# Side-chain replacements in a nanobody against a Paenibacillaceae transcriptional regulator

The nanobody (VHH) covers a surface of helices and adjoining loops on its target, a transcriptional regulator from Paenibacillaceae. On this surface, leucine, methionine and phenylalanine side chains lie among charged and polar ones. All structures and binding effects here are model predictions, and experiments might show something different.

Target sequence, possibly a single domain of the protein: MTVILKPGVLDNLRNDMKMNDQEFSEFIGVSRSQLWRAKLPAVDKRFSLGKDFIAKVLAAFPNRTFEDIFFLDKVSHVCDKEISA

Starting nanobody: QVQLAETGGGLVQPGGARTLSCAASESISNFKVMGWYRQAPGKPRELVAEIYANDRTRYGDSLKGRFTISRDNAANTVNLQMNNLAPEDTALYYCNAALRANGRPGFYWGQGTQVTVSS

Co-folded model of the target and the binder:
């Protein structure tokens, strides 16, 4: 199972708060790269969304639940091109 | 340090209306989001309403159509208009605000104002 962002939720929050990407990443406490990777499709080889990112987002929006922002996707593939141990 | 002060609570009859106000110690134009939350006895704190820097609003699911949040920049307050109040709306109502500080979110809460709806 893979945790992914609900489509548009973080982008809508950033827009509603009148922040650019730099300001928003600083507000959450993650790098711009990390924020960008977390928004990629789960099948993209560059996709990355881990427990530290989740913790920082929920700490930045304590009035939102995990289910408000994230979705638990039963498709476990990250990317066919990157699947090799 | 940001200070928030709620006013407008009190006793109200069922079906009545009430406006809560939240005054801030600094300009509310600096806040990224402000909102109202409530906590009834024995229940967790719940969202009533939020207003964002672009004036977009968000409301709790159980409060649809009865409550309105607004910003008054001239008065430097965020207001909650509550209509058609019922005993289920009895709670301690809290103002909340967030702004960015030193790479971390800064969240500030007021002391709360009691709204009691009784027949």
């Amino acid at each position: 199972m893979t945790v992914i962002l609900k489509p548009g939720v973080l982008d809508n929050l950033r827009n509603d708060m009148k922040m650019n990407d730099q300001e928003f990443s600083e507000f959450i406490g993650v790098s711009r790269s990390q924020l960008w990777r977390a928004k990629l499709p789960a099948v993209d080889k560059r996709f990355s969304l881990g427990k530290d990112f989740i913790a920082k987002v929920l700490a930045a929006f304590p009035n939102r639940t995990f289910e408000d922002i994230f979705f638990l996707d039963k498709v476990s593939h990250v990317c066919d091109k990157e699947i090799s141990a | 340090q940001v200070q928030l002060a709620e006013t407008g609570g009190g006793l109200v009859q069922p079906g009545g209306a009430r406006t809560l106000s939240c005054a801030a110690s600094e300009s509310i134009s600096n806040f990224k989001v402000m909102g109202w939350y409530r906590q009834a006895p024995g229940k967790p704190r719940e969202l009533v309403a939020e207003i964002y820097a672009n004036d977009r609003t968000r409301y709790g699911d159980s409060l649809k159509g009865r409550f309105t949040i607004s910003r008054d920049n001239a008065a430097n307050t965020v207001n909650l208009q509550m209509n058609n109040l019922a005993p289920e709306d009895t709670a301690l109502y809290y103002c909340n605000a967030a702004l960015r500080a030193n790479g971390r979110p800064g969240f500030y809460w007021g002391q709360g104002t009691q709204v009691t709806v009784s027949s």

Residues are numbered sequentially along each chain, without an antibody numbering scheme. In the starting complex, CDR2 lies against target L13, D16, M17, K18, R64 and D68, and CDR1 meets target M17 and M19. CDR3 covers target E23, F27, A60 and P62, while framework Y37 hydrogen-bonds to target N63. Every replacement is made in the nanobody, and each variant is compared with the template, the best design up to that point.

## 1. P105L

The P105L variant shows better predicted binding. In CDR3, proline rests against target F27 and A60, whereas leucine keeps only the F27 contact. Since no new partner appears, the gain may come from releasing the constraint that the proline ring places on the loop backbone. P105L enters the template.

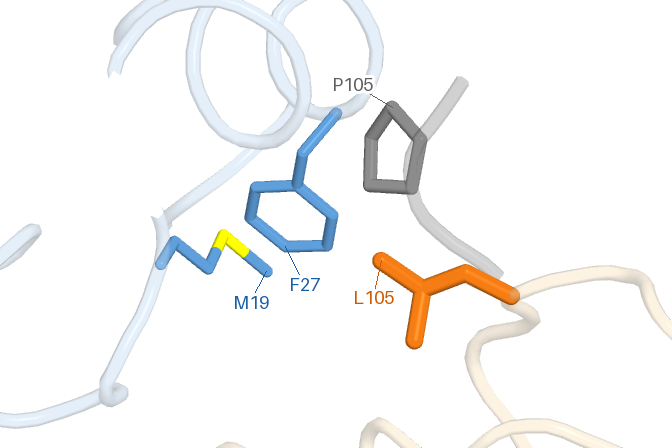
P105L near target M19 and F27, with the old binder laid onto the new pose; the old side chain is gray, the new one orange and target residues blue. Dashes in these pictures mark polar contacts in a single prediction; a bond that most other predictions lack is treated as absent in the text.

## 2. N54F

When introduced into this binder, N54F is predicted to impair binding severely. N54 in CDR2 hydrogen-bonds to target D16 through both backbone and side chain, and also lies against target K18. The variant cannot be placed reliably on the target. A likely cause is that phenylalanine brings a bulky ring, unable to replace the amide's hydrogen bonding, to a charged patch. The template keeps N54.

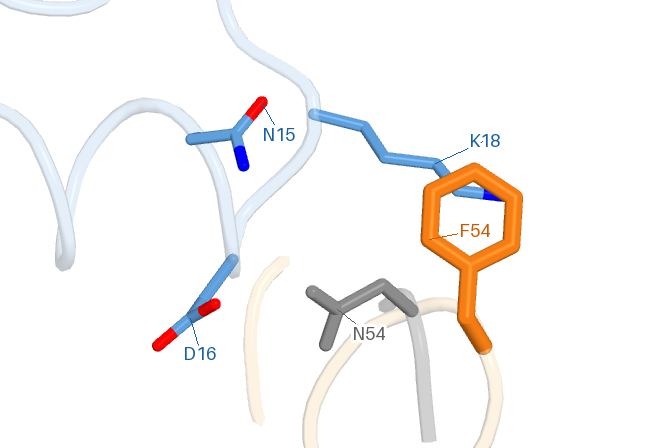
N54F near target N15, D16 and K18, with the variant laid onto the earlier design's pose.

## 3. E50T and Y52N

For E50T with Y52N, predicted binding to the target is much lower. In the template's CDR2, Y52 lies across target L13, D16 and M17 and hydrogen-bonds to target R64, while E50 only grazes target N63 and R64. Both side chains become shorter, and no dependable binding geometry emerges. This variant cannot apportion the loss between the replacements, and neither is retained.

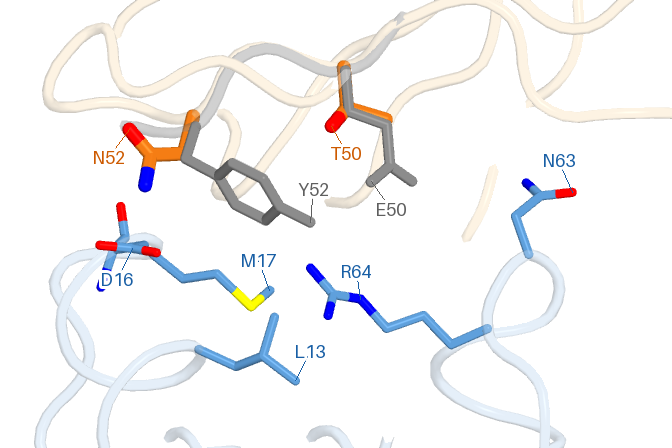
E50T and Y52N near target L13, D16, M17, N63 and R64, with the variant superposed on the earlier pose.

## 4. Y52R

Following Y52R, the modelled complex shows greatly impaired binding. The nanobody's position becomes uncertain, so any explanation rests on the template. Arginine would remove the aromatic ring from target L13 and M17 and bring a positive charge toward target R64, and both changes are plausibly unfavorable. Y52 stays.

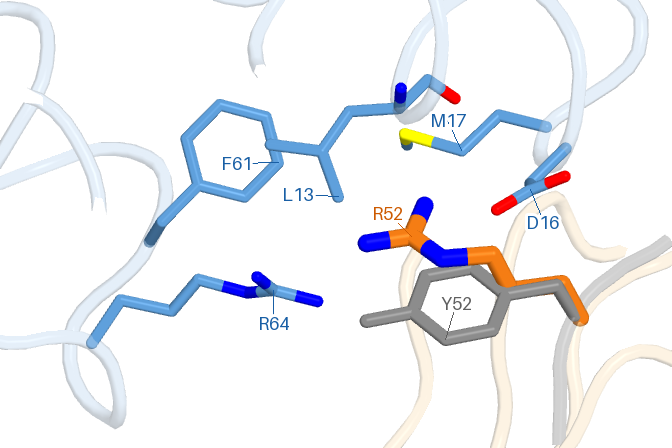
Y52R near target L13, D16, M17, F61 and R64, with the variant superposed on the earlier pose.

## 5. E50D

The E50D variant shows far poorer computed binding. Aspartate keeps the charge and is just one methylene shorter, yet the variant has no well-defined placement. The marginal contact of E50 with target N63 and R64 does not explain so large an effect. The template retains glutamate.

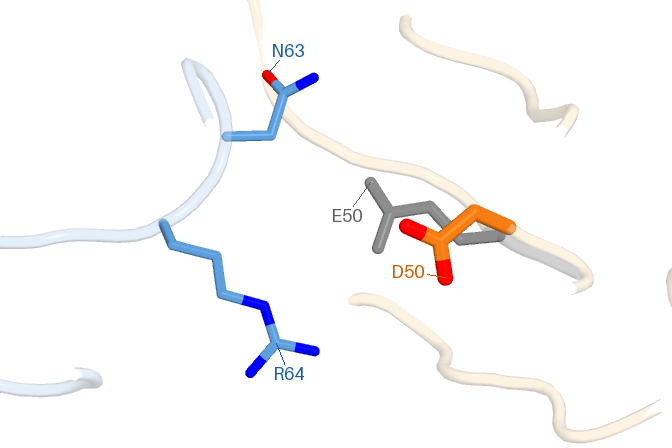
E50D near target N63 and R64, with the variant superposed on the earlier pose.

## 6. Y52W

When introduced into the template, Y52W strongly impairs predicted binding. Tryptophan preserves aromatic character, but no reliable complex results. Its larger ring system may fit poorly against target L13, D16 and M17, and it lacks the hydroxyl that probably links tyrosine to target R64. The replacement is dropped.

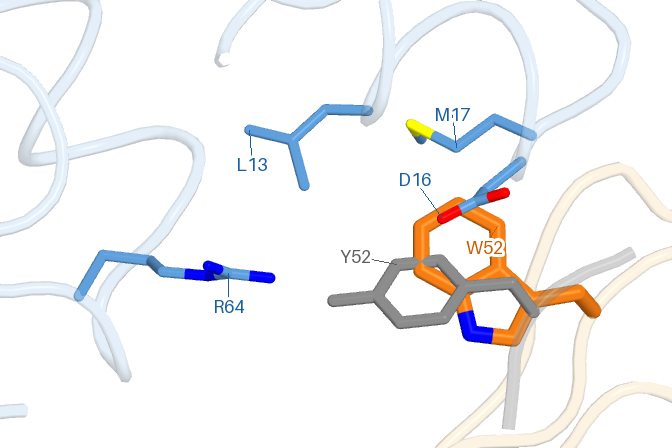
Y52W with target L13, D16, M17 and R64.

## 7. V33I

For V33I, computed binding to the target is higher. Valine in CDR1 only brushes target M17, whereas isoleucine settles against both M17 and target F61. The extra carbon appears to fill space between these hydrophobic side chains, outweighing the accompanying loss of contact between nanobody Y52 and target M17. V33I joins P105L in the template.

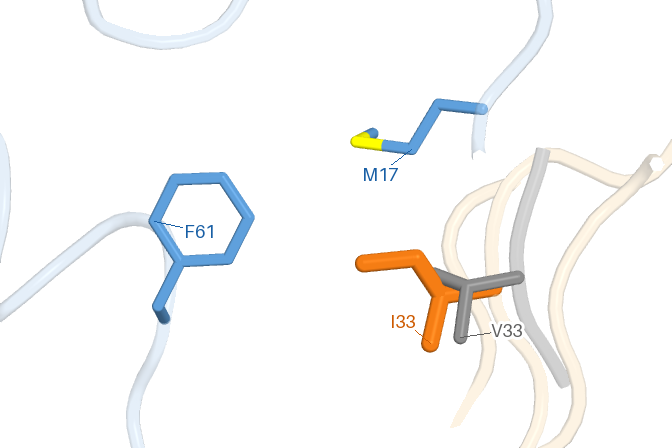
V33I with target M17 and F61.

## 8. N54F

Following N54F, now on the template containing I33, the complex shows sharply impaired predicted binding. As in variant 2, the nanobody has no trustworthy placement. Better packing in CDR1 apparently cannot compensate for exchanging a hydrogen-bonding amide for a nonpolar ring beside target D16 and K18. N54 is kept.

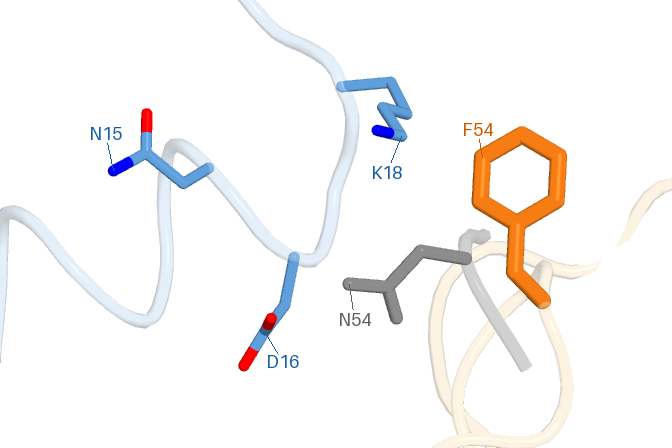
N54F with target N15, D16 and K18.

## 9. A98T

The A98T variant shows much better predicted binding. Both alanine and threonine contact target F27 from CDR3, and the new interactions arise elsewhere: nanobody N96 gains a hydrogen bond to target N63, and framework W109 comes to rest against the same residue. The larger, β-branched threonine may therefore act by adjusting how the base of CDR3 sits on the target. A98T is carried forward.

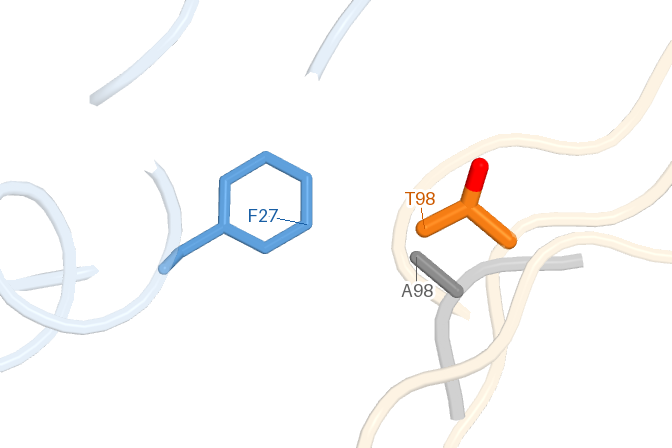
A98T with target F27.

## 10. Y52K

When introduced into this binder, Y52K is expected to impair binding greatly. The template's tyrosine contacts target L13 and D16 and hydrogen-bonds to target R64; with lysine, the binding geometry is unresolved. Together with the arginine and tryptophan results, this suggests that the site needs the particular combination of ring size and hydroxyl that tyrosine offers. The template is unchanged.

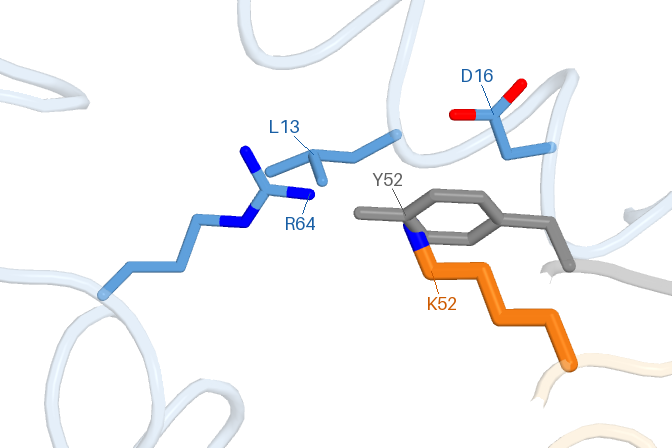
Y52K with target L13, D16 and R64.

## 11. D55G

For D55G, modelled binding is much lower. Neither residue makes a persistent contact with the target, so the contacts leave the result unexplained. One possibility is that glycine loosens the CDR2 turn that presents the neighboring N54 and R56 to target D16. D55 remains.

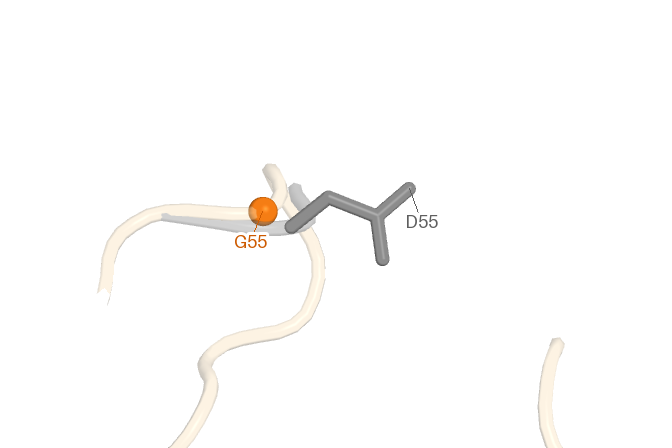
D55G, with no target residue close enough to be drawn.

## 12. R58S

Following R58S, the computed complex shows severely impaired binding. R58 in CDR2 lies against target R64 despite their like charges. Serine loses this contact, and nanobody E50 forms a salt bridge with R64. Although that exchange looks electrostatically favorable, the result suggests that packing by the long arginine side chain is worth more. The template keeps R58.

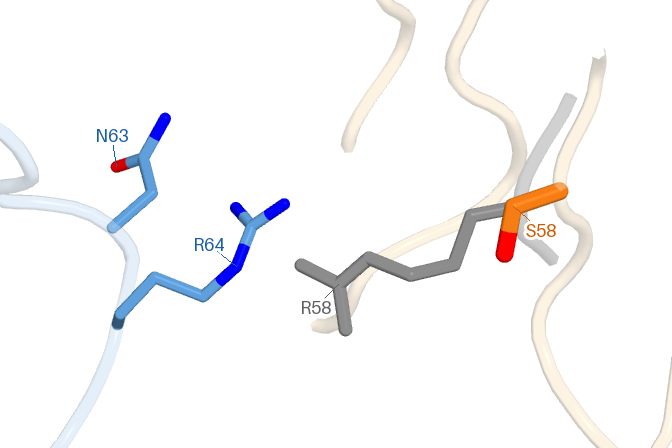
R58S with target N63 and R64.

## 13. F31M and L105G

The variant combining F31M and L105G shows better predicted binding. Position 31 in CDR1 has no lasting target contact with either side chain. At position 105, leucine's packing against target F27 gives way to a hydrogen bond between the glycine and F27 backbones. Nanobody R100 also gains contact with target M19 and E23, including a salt bridge to E23.

Glycine may let CDR3 approach more closely, consistent with the benefit of removing proline in variant 1. Neither replacement is tested alone, however, so the credit cannot be assigned. Both enter the template.

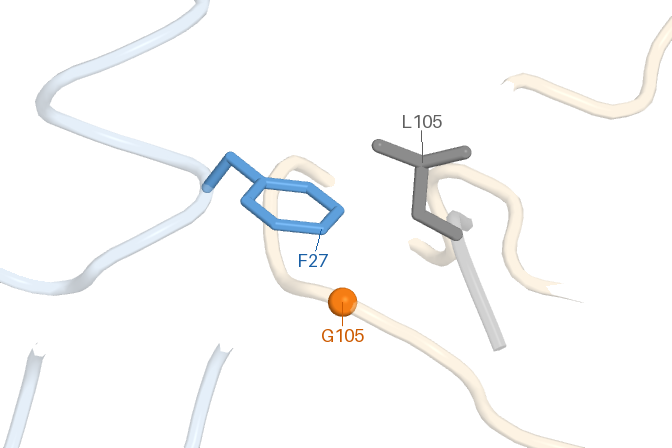
L105G near target F27, with the old binder laid onto the new pose.

## 14. S29T

When introduced into the template, S29T has essentially no effect on predicted binding. Neither serine nor threonine engages the target steadily from this CDR1 position. Nanobody I33 loses its contact with target F61, with no evident cost. The template retains S29.

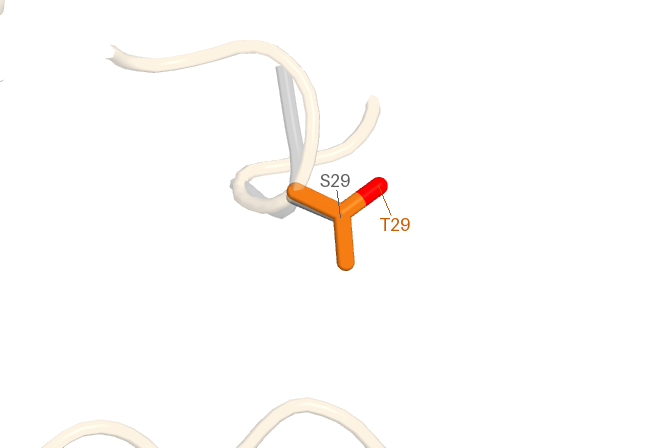
S29T, with no target residue near enough to be shown.

## 15. T98A

For T98A, predicted binding to the target is lower. The restored alanine only skims target F27, and the hydrogen bond from nanobody N96 to target N63 disappears. That bond appears with threonine in variant 9 and is lost with it here, supporting the inference that T98 helps position nearby CDR3 residues. T98 stays.

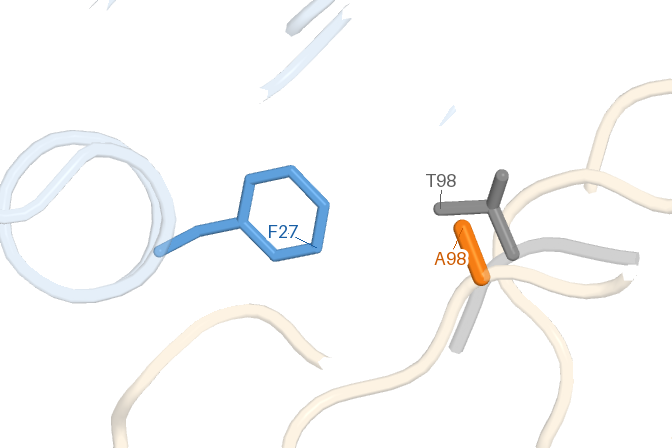
T98A with target F27.

## 16. S29T and F107W

Following S29T and F107W, the modelled complex shows impaired binding. Position 29 again has no stable target contact. F107 in CDR3 spans target F27, A60 and P62; tryptophan hydrogen-bonds to the A60 backbone but keeps only the packing against P62. The nanobody also loses the hydrogen bonds from N96 to target N63 and from G103 to target F27, along with the salt bridge from R100 to target E23.

Because S29T alone is about neutral, the likelier cause is the larger ring displacing CDR3. Neither replacement is kept.

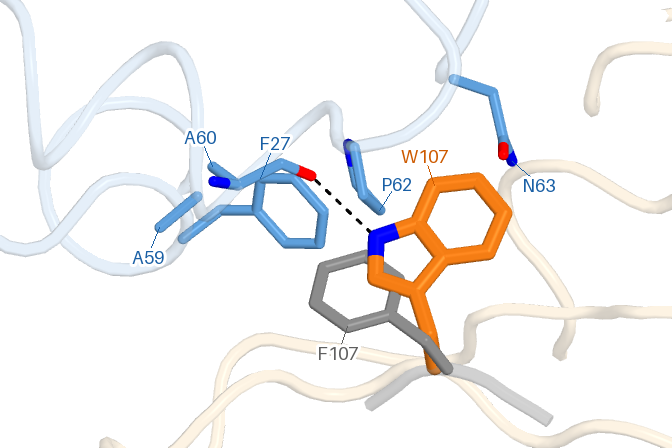
F107W with target F27, A59, A60, P62 and N63.

## 17. R104Y

The R104Y variant shows poorer computed binding. Arginine in CDR3 rests on G29 in a target loop, whereas tyrosine makes only glancing contact with target E26 and F27. A flexible, positive side chain may suit this edge of the site, near acidic E26, better than a rigid ring. R104 is retained.

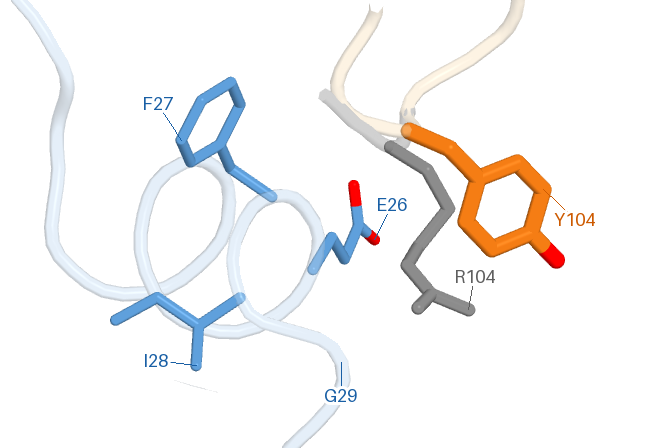
R104Y with target E26, F27, I28 and G29.

## 18. G103R

When introduced into this binder, G103R severely impairs modelled binding. Glycine forms a main-chain hydrogen bond with target F27, while arginine finds no steady partner. The loss spreads along CDR3: G105 no longer bonds to target F27, R100 loses its packing against target E23, and F107 leaves target A60. The loop probably needs glycine's small size or backbone freedom at this point. The template keeps G103.

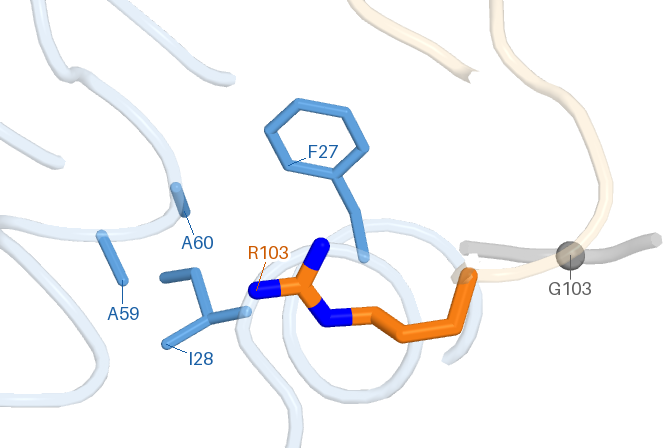
G103R near target F27, I28, A59 and A60, with the old binder laid onto the new pose.

## 19. R56I

For R56I, expected binding to the target is far lower. R56 in CDR2 lies against target D16, and the isoleucine variant yields no credible arrangement of the complex. A long, positive side chain plausibly complements this acidic residue in a way that a branched hydrocarbon cannot. R56 is kept.

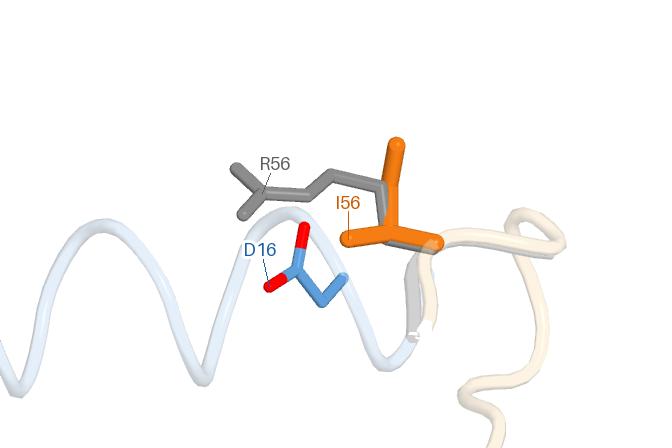
R56I near target D16, with the variant superposed on the earlier pose.

## The final design

The best design overall is variant 13, with far better predicted binding than the starting nanobody and a confidently modelled interface. It differs from the start by F31M, V33I, A98T and P105G, the last reached by way of leucine.

Final sequence: QVQLAETGGGLVQPGGARTLSCAASESISNMKIMGWYRQAPGKPRELVAEIYANDRTRYGDSLKGRFTISRDNAANTVNLQMNNLAPEDTALYYCNATLRANGRGGFYWGQGTQVTVSS

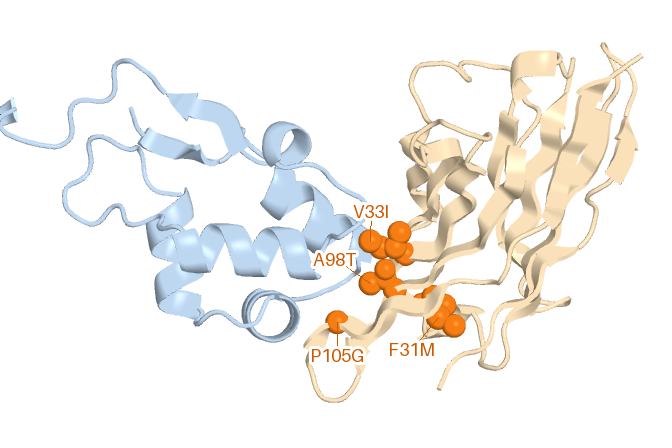
The whole final complex, with the target pale blue, the binder pale orange and side chains that differ from the start as orange spheres.

## What the predictions favor for this target

Around target D16 and R64, the predictions favor the original CDR2 chemistry. Nanobody A53 and N54 bond to the D16 backbone, with a small polar amide preferred to a phenyl ring at position 54. Tyrosine suits position 52 much better than tryptophan, arginine or lysine. Arginine is favored at 56 and 58, even though R58 lies beside a like charge. E50 and D55 are also worth preserving despite having little or no direct contact.

Around target F27, the predictions favor a close-fitting CDR3, with threonine at 98, phenylalanine at 107 and glycines at 103 and 105 that bond to the target backbone. The evidence for G105 remains tied to F31M. In the final model, nanobody R100 forms salt bridges with target E23 and E26, and nanobody R104 covers target G29. Elsewhere, the hydrophobic I33 of CDR1 reaches target M17 and F61, while nanobody Y37, N96 and W109 gather around target N63.

The changes to avoid are shortening E50, removing the polar and charged side chains of CDR2, and adding bulk at nanobody positions 52, 54, 103 and probably 107. Where added size helps, as at 33 and 98, the predictions favor a small increase.